# Designing a minibinder against a cowpea GTE12-like transcription factor

How can a small protein cover a surface that is both oily and highly charged? This mostly helical site on the GTE12-like transcription factor of Vigna unguiculata sets methionines and a tryptophan among lysines, arginines and glutamates. A binder has to cover nonpolar atoms while leaving nearby charges either paired or open to water.

Target sequence: MSQKEWKKREKKRKVEDATRMDNCKRMQCWMMMKRLMVGRYAWVFKKNDLNKKIMSLRDIELKLKRLEYSKVDDFADDMRKVFSYPLGYPSKSEVHRIAREISQSFEFKWKTTKNKWILEKQNL

Starting binder sequence: MRWILRLLAVMRAFLLEILDDYGSDAASEIIEELVEFFNEMLRRMMKESSSSSGGDSHDDFDDDF

All structures and outcomes here are computed, so calling a binder stronger or weaker describes its predicted interface, with no experiment behind it.

The 65-residue binder meets the site with two helices. Each trial makes a change to the template, the best design so far, and is judged against it.

## The two helices along the target's methionine patch

Trial 1. Binder M41, in helix 2, rests against target N23. What does M41H do?

Result: The design is expected to be a weaker binder, and M41 stays. Histidine touches target N23 and R26, while binder Y22 loses its hydrogen bond to the backbone of target V38. A rigid ring may fit here less comfortably than methionine and shift the binder.

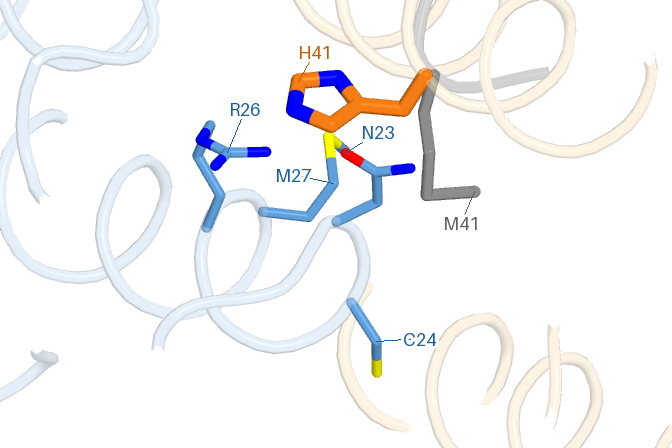
M41H near target N23, C24, R26 and M27, with the old side chain gray, the new one orange and target residues blue. In every panel, a dashed line is a polar contact in that particular model; some don't hold up in repeat predictions, and the text doesn't count them.

Trial 2. Binder R6, in helix 1, forms a salt bridge with target E120. How does R6H fare?

Result: Predicted binding is about the same, so the template is unchanged. Histidine gives up the bridge and lies against target K116, and binder F37 gains contact with target L64. The bridge may be worth little, as is common for ion pairs exposed to water.

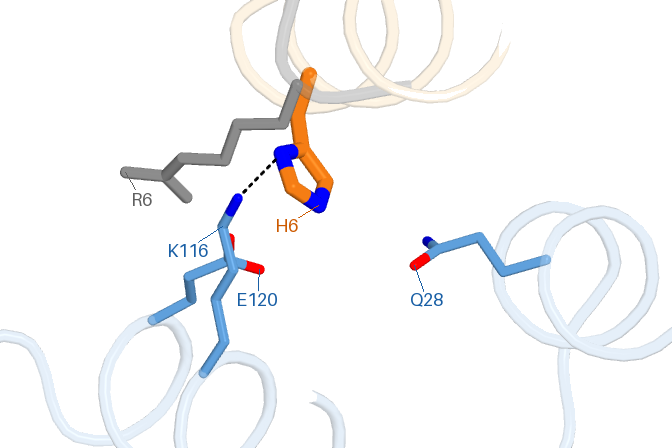
R6H with target Q28, K116 and E120.

Trial 3. R6E reverses the charge of the same binder arginine, the partner of target E120. What follows?

Result: This too is expected to be a comparable binder, and R6 remains. Glutamate places its negative charge near that of target E120 with no evident penalty, suggesting that charge at this position matters little.

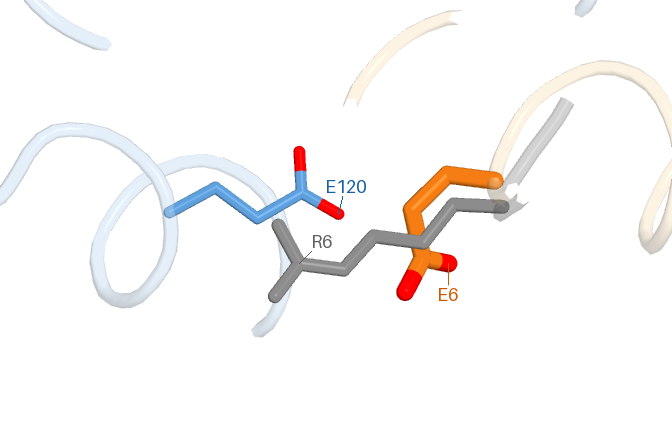
R6E beside target E120.

Trial 4. Binder E17, in helix 1, makes a salt bridge with target R35. What is the effect of E17I?

Result: No real difference in binding is predicted, and the change is not kept. Isoleucine leans on target R35, and binder M41 picks up target M27. Arginine has a hydrocarbon stem beneath its charged tip, so nonpolar contact may compensate for the lost pairing.

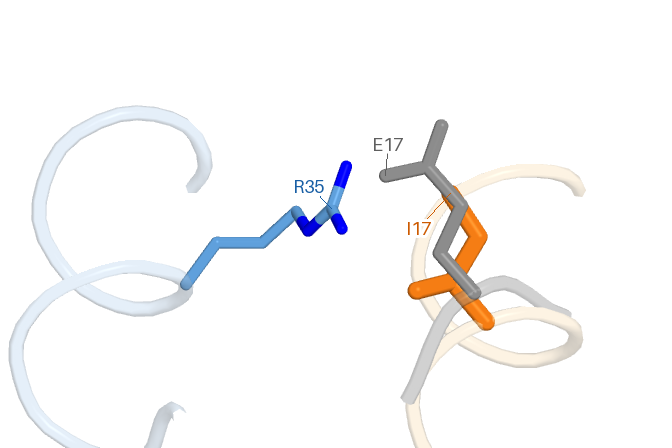
E17I beside target R35.

Trial 5. Binder F14, in helix 1, sits among target W30, M31, K34 and R35. How does F14D compare?

Result: A weaker binder is expected, so F14 stays. The aspartate cannot be placed reliably. Although it could in principle pair with the nearby positive charges, it probably cannot replace the ring's broad contact with tryptophan, methionine and the lysine and arginine stems.

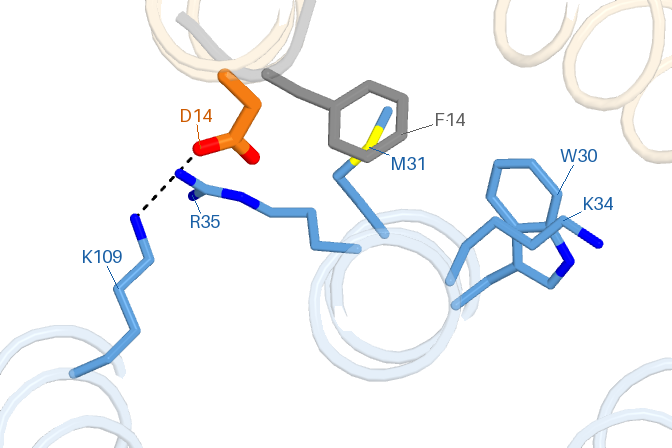
F14D with target W30, M31, K34, R35 and K109.

Trial 6. Binder M11, in helix 1, touches target M27 and M31. What happens with M11F?

Result: The variant is expected to be a weaker binder and is set aside. Phenylalanine keeps only target M31. Binder M41 gains target M27, but binder F14 loses target W30, and binder R44 loses both its hydrogen bond to target N23 and its proximity to target R26. The stiffer, larger side chain may disturb its neighbours despite being suitably nonpolar.

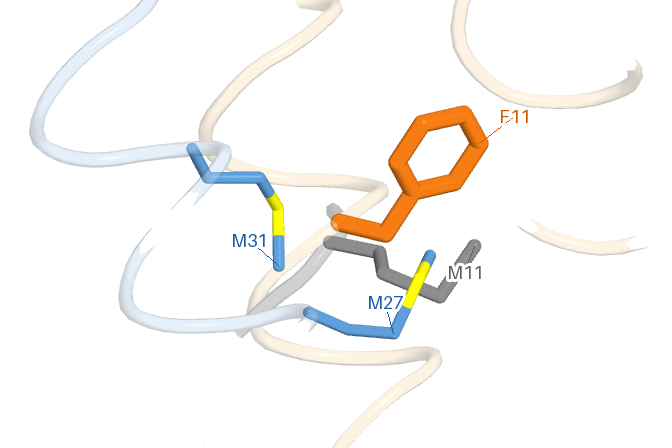
M11F with target M27 and M31.

Trial 7. Binder F37, in helix 2, contacts target R26, M27, W30 and K65. What does F37P do?

Result: Binding is predicted to weaken, and F37 is retained. Proline reaches only target M27. Binder M11 loses target M27 and binder F14 loses target W30 and K34, though binder Y22 gains target R40. Removing the ring likely costs packing, and proline, lacking a backbone amide hydrogen, may also distort the helix.

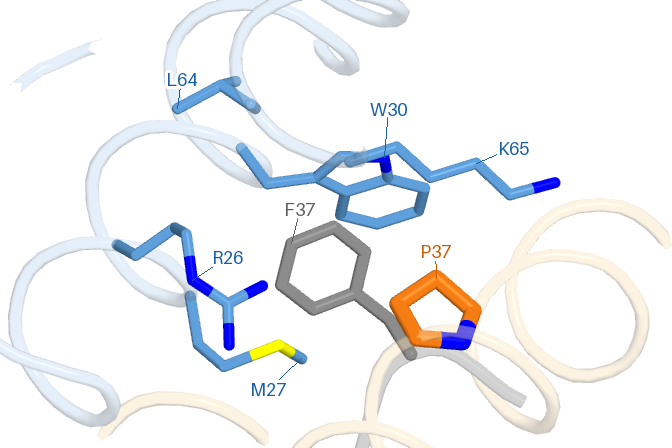
F37P with target R26, M27, W30, L64 and K65.

Trial 8. Binder F38, in helix 2, lies against target M27. What comes of adding a hydroxyl with F38Y?

Result: This design is expected to be a stronger binder and becomes the template. Tyrosine still meets target M27, while binder F37, M41 and R44 gain target L64, R26 and R66, respectively. Binder L7 and M11 leave target M27, and binder Y22 loses its bond to the backbone of target V38. No target hydrogen bond appears for the hydroxyl, so the benefit may come from a reseating of helix 2.

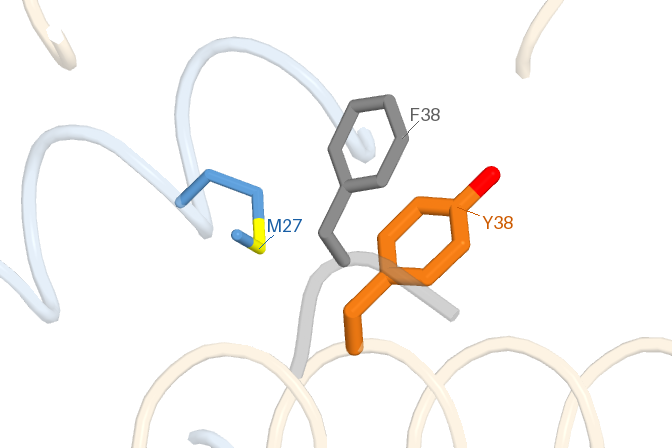
F38Y beside target M27.

## The face around target W30 and R26

Trial 9. Binder F14 still contacts target W30, M31, K34 and R35. How does F14R fare?

Result: A far weaker binder is expected, and the change is dropped. The arginine's position is uncertain. As with aspartate, a charged group probably substitutes poorly for the ring, and this one may also be repelled by target K34 and R35.

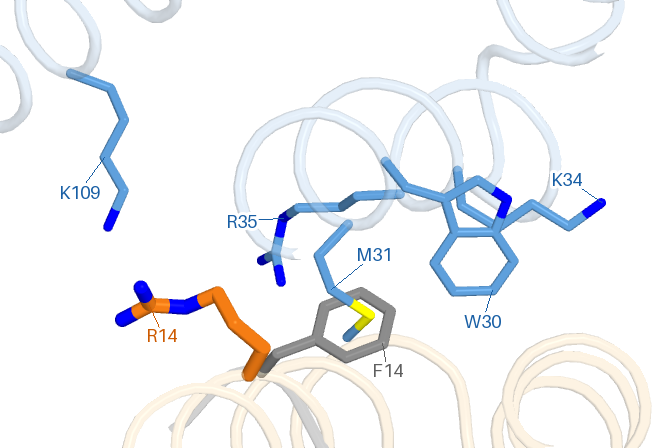
F14R with target W30, M31, K34, R35 and K109.

Trial 10. Binder F37 now spans target R26, M27, W30, L64 and K65. What is the effect of F37L?

Result: The design is expected to be a weaker binder, so F37 stays. Leucine holds target M27, W30 and K65 but misses R26 and L64. Binder I30 gains target W30, while binder V10, I18 and Y38 lose target Q28, R35 and M27, respectively. Since leucine suits helices and is nonpolar, the ring's reach and flat shape seem to matter.

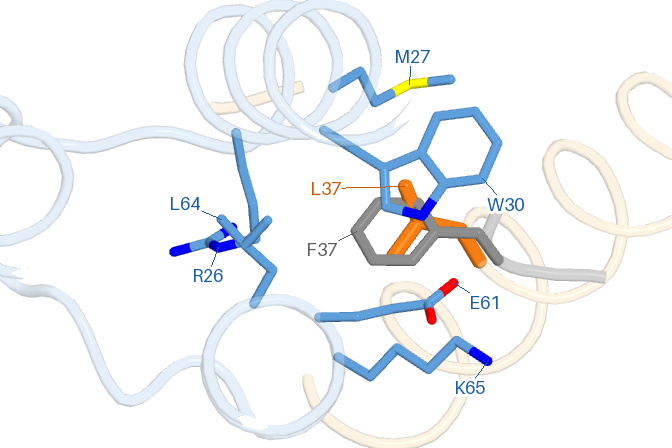
F37L with target R26, M27, W30, E61, L64 and K65.

Trial 11. In this template, binder M41 touches target N23, R26 and M27. How does M41L compare?

Result: A stronger binder is expected, and M41L joins F38Y in the template. Leucine touches the same residues, while binder V10 loses target Q28 and binder I30 loses target V38. These contacts do not explain the gain. A compact, branched side chain may settle here more readily than flexible methionine or a histidine ring.

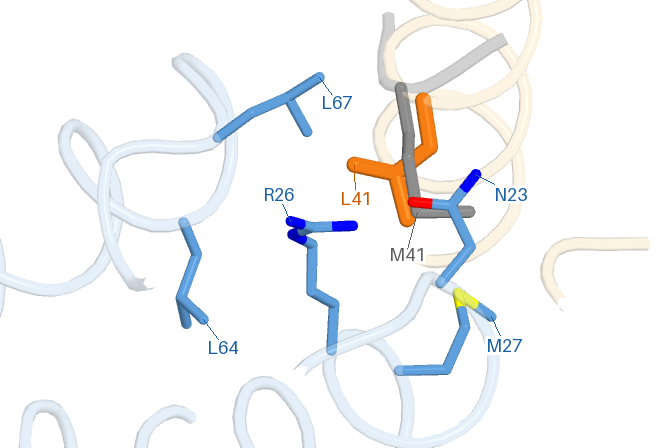
M41L with target N23, R26, M27, L64 and L67.

## Toward the ends of the helices

Trial 12. Binder D25, early in helix 2, has no lasting contact with the target. What does D25E do?

Result: Predicted binding holds level, and the template keeps D25. Glutamate likewise finds no consistent partner, though binder I30 regains target V38. Extending the same charge probably matters little outside the contact surface.

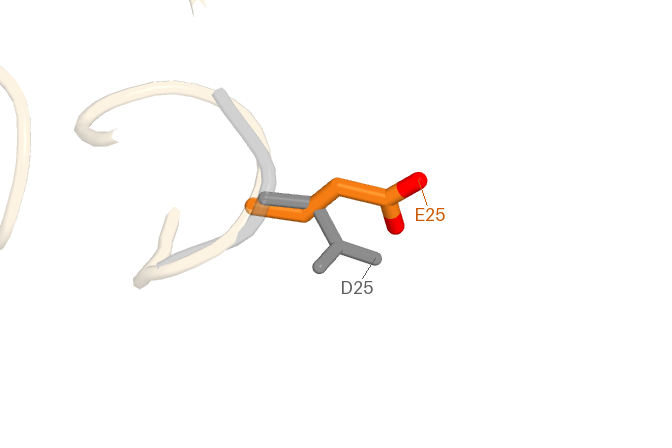
D25E, with no target residue near enough to be drawn.

Trial 13. Binder R6 now lies along target K116 and E120, near the positive charge of the first and bridged to the second. What happens with R6Q?

Result: An about equally strong binder is expected, leaving the template as it is. Glutamine only grazes those residues. Binder W3 gains a backbone hydrogen bond with target E120, and binder V10 regains target Q28. Taken with histidine and glutamate, this suggests a permissive position.

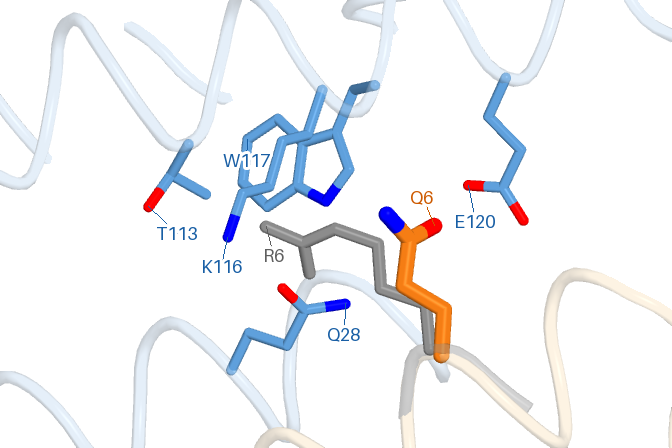
R6Q with target Q28, T113, K116, W117 and E120.

Trial 14. Binder L41 rests on target N23, R26 and M27. How does L41T fare?

Result: The variant is expected to bind about as well, and L41 stays. Threonine contacts target K65 and L67 instead, while binder M45 takes up target N23 and binder L7 returns to target M27. A small branched residue seems acceptable even with a polar group, perhaps because other residues cover what it leaves.

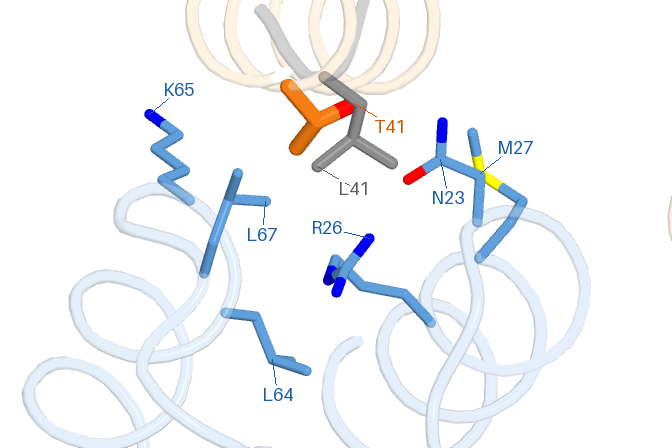
L41T with target N23, R26, M27, L64, K65 and L67.

Trial 15. Binder Y22, late in helix 1, now hydrogen-bonds to the backbone of target R40, in a loop. What is the effect of Y22V?

Result: This is expected to be a far weaker binder, and Y22 is kept. Valine loses the bond and only brushes target V38. Binder E17 and I30 gain packing against target R35 and V38, respectively, but binder I30 leaves target K34, binder L34 leaves target M27, and binder R44's charge is no longer near target R66. Tyrosine's length and hydroxyl may anchor this end of the binder.

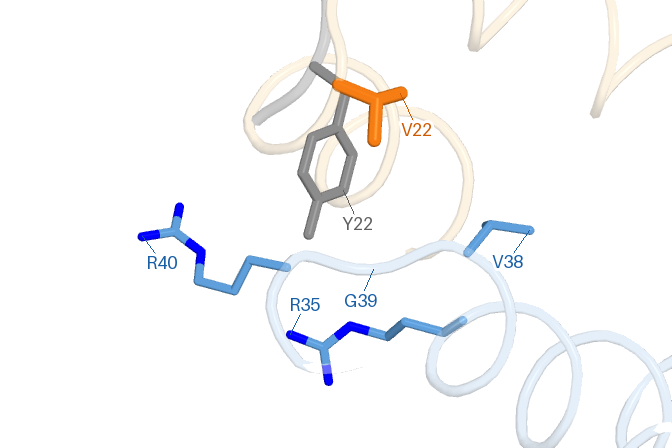
Y22V with target R35, V38, G39 and R40.

## Target M27 and the surrounding basic residues

Trial 16. Binder Y38 contacts target M27. With L41 in place, what does Y38F do?

Result: A far weaker binder is expected, so tyrosine remains. Phenylalanine still touches target M27, binder L7 and M11 return to that methionine, and binder Y22 settles against target R40. Meanwhile binder L7, F14 and L41 lose target C24, W30 and R26, respectively. This partly reverses the shifts of trial 8, supporting the inference that the hydroxyl influences how the whole binder sits.

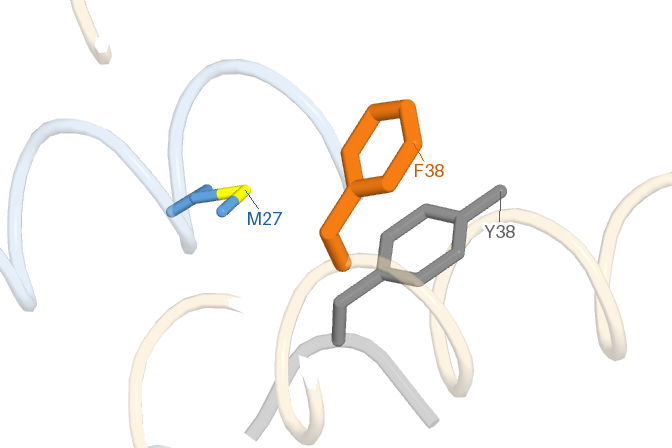
Y38F beside target M27.

Trial 17. Binder D21, in helix 1, forms a salt bridge with target R35. How does D21Q compare?

Result: Expected binding is essentially unchanged, and D21 stays. Glutamine makes no persistent target contact, and binder I30 regains target V38. The bridge may be dispensable because binder E17 also pairs with target R35.

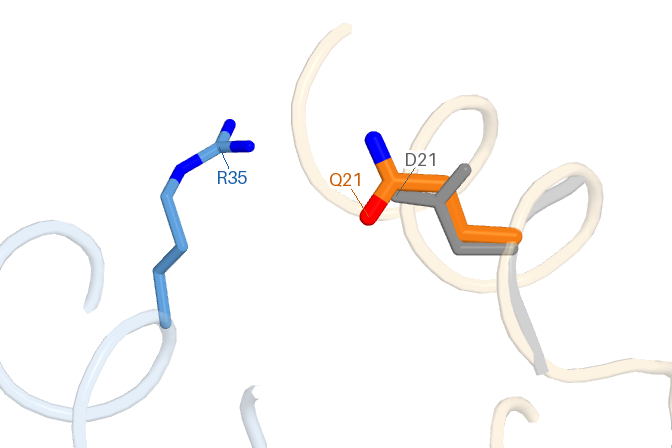
D21Q beside target R35.

Trial 18. Binder E40, in helix 2, makes only glancing contact with target K65. What happens with E40Y?

Result: The design is expected to be a weaker binder and is not adopted. Tyrosine hydrogen-bonds to the backbone of target K65, and binder L34 gains target M31. However, binder R44 loses its own bond to that backbone and withdraws from target R66. The new bond seems to displace an existing arrangement that was worth more.

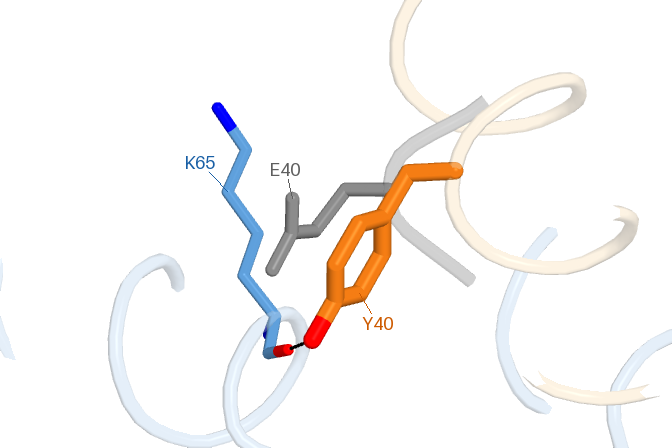
E40Y beside target K65.

Trial 19. Binder I30, in helix 2, leans on target K34. What does I30Y do?

Result: The prediction is for a far weaker binder, and I30 stays. The tyrosine has no dependable modelled position, so contacts cannot explain the loss. Its ring may be too large for the space between binder and target.

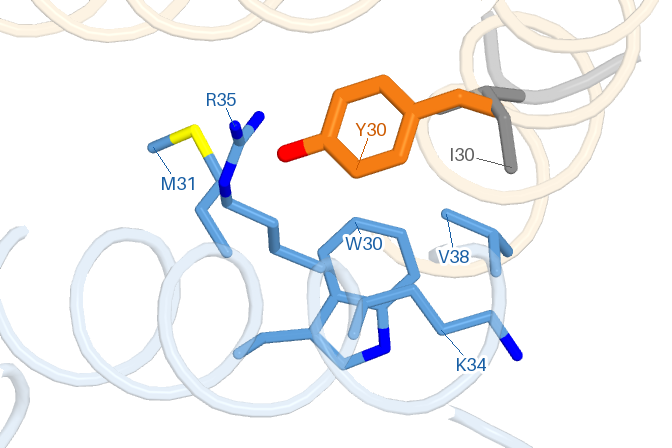
I30Y with target W30, M31, K34, R35 and V38.

## The whole interface

The best design comes from trial 11 and carries F38Y+M41L. Its interface is confidently predicted, and it is expected to be a far stronger binder than the starting design.

Final binder sequence: MRWILRLLAVMRAFLLEILDDYGSDAASEIIEELVEFYNELLRRMMKESSSSSGGDSHDDFDDDF

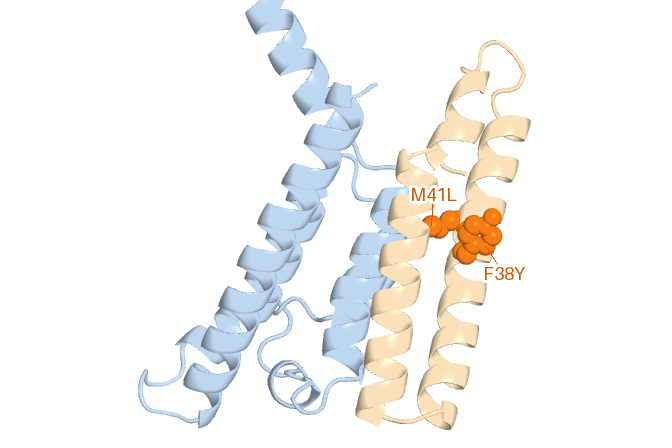
The final complex, with the target pale blue, the binder pale orange and the side chains from F38Y+M41L as orange spheres.

The predictions favor an aromatic centre over the target's nonpolar patch: binder F14 against target W30, M31, K34 and R35, and binder F37 across target R26, M27, W30, L64 and K65. They prefer tyrosine to phenylalanine at binder position 38, beside target M27, and favor tyrosine at position 22, within reach of the target's loop backbone. Binder position 41 does best with a compact, branched side chain, either leucine or threonine.

Individual salt bridges appear less important. Binder positions 6, 17 and 21 each tolerate losing theirs, although the two partners of target R35 are never removed together.

The predictions argue against charge at binder position 14, proline or leucine at 37, and valine at 22. They also disfavor the rings tried at binder positions 11, 30, 40 and 41, where methionine, isoleucine, glutamate and leucine, respectively, give the better modelled interface.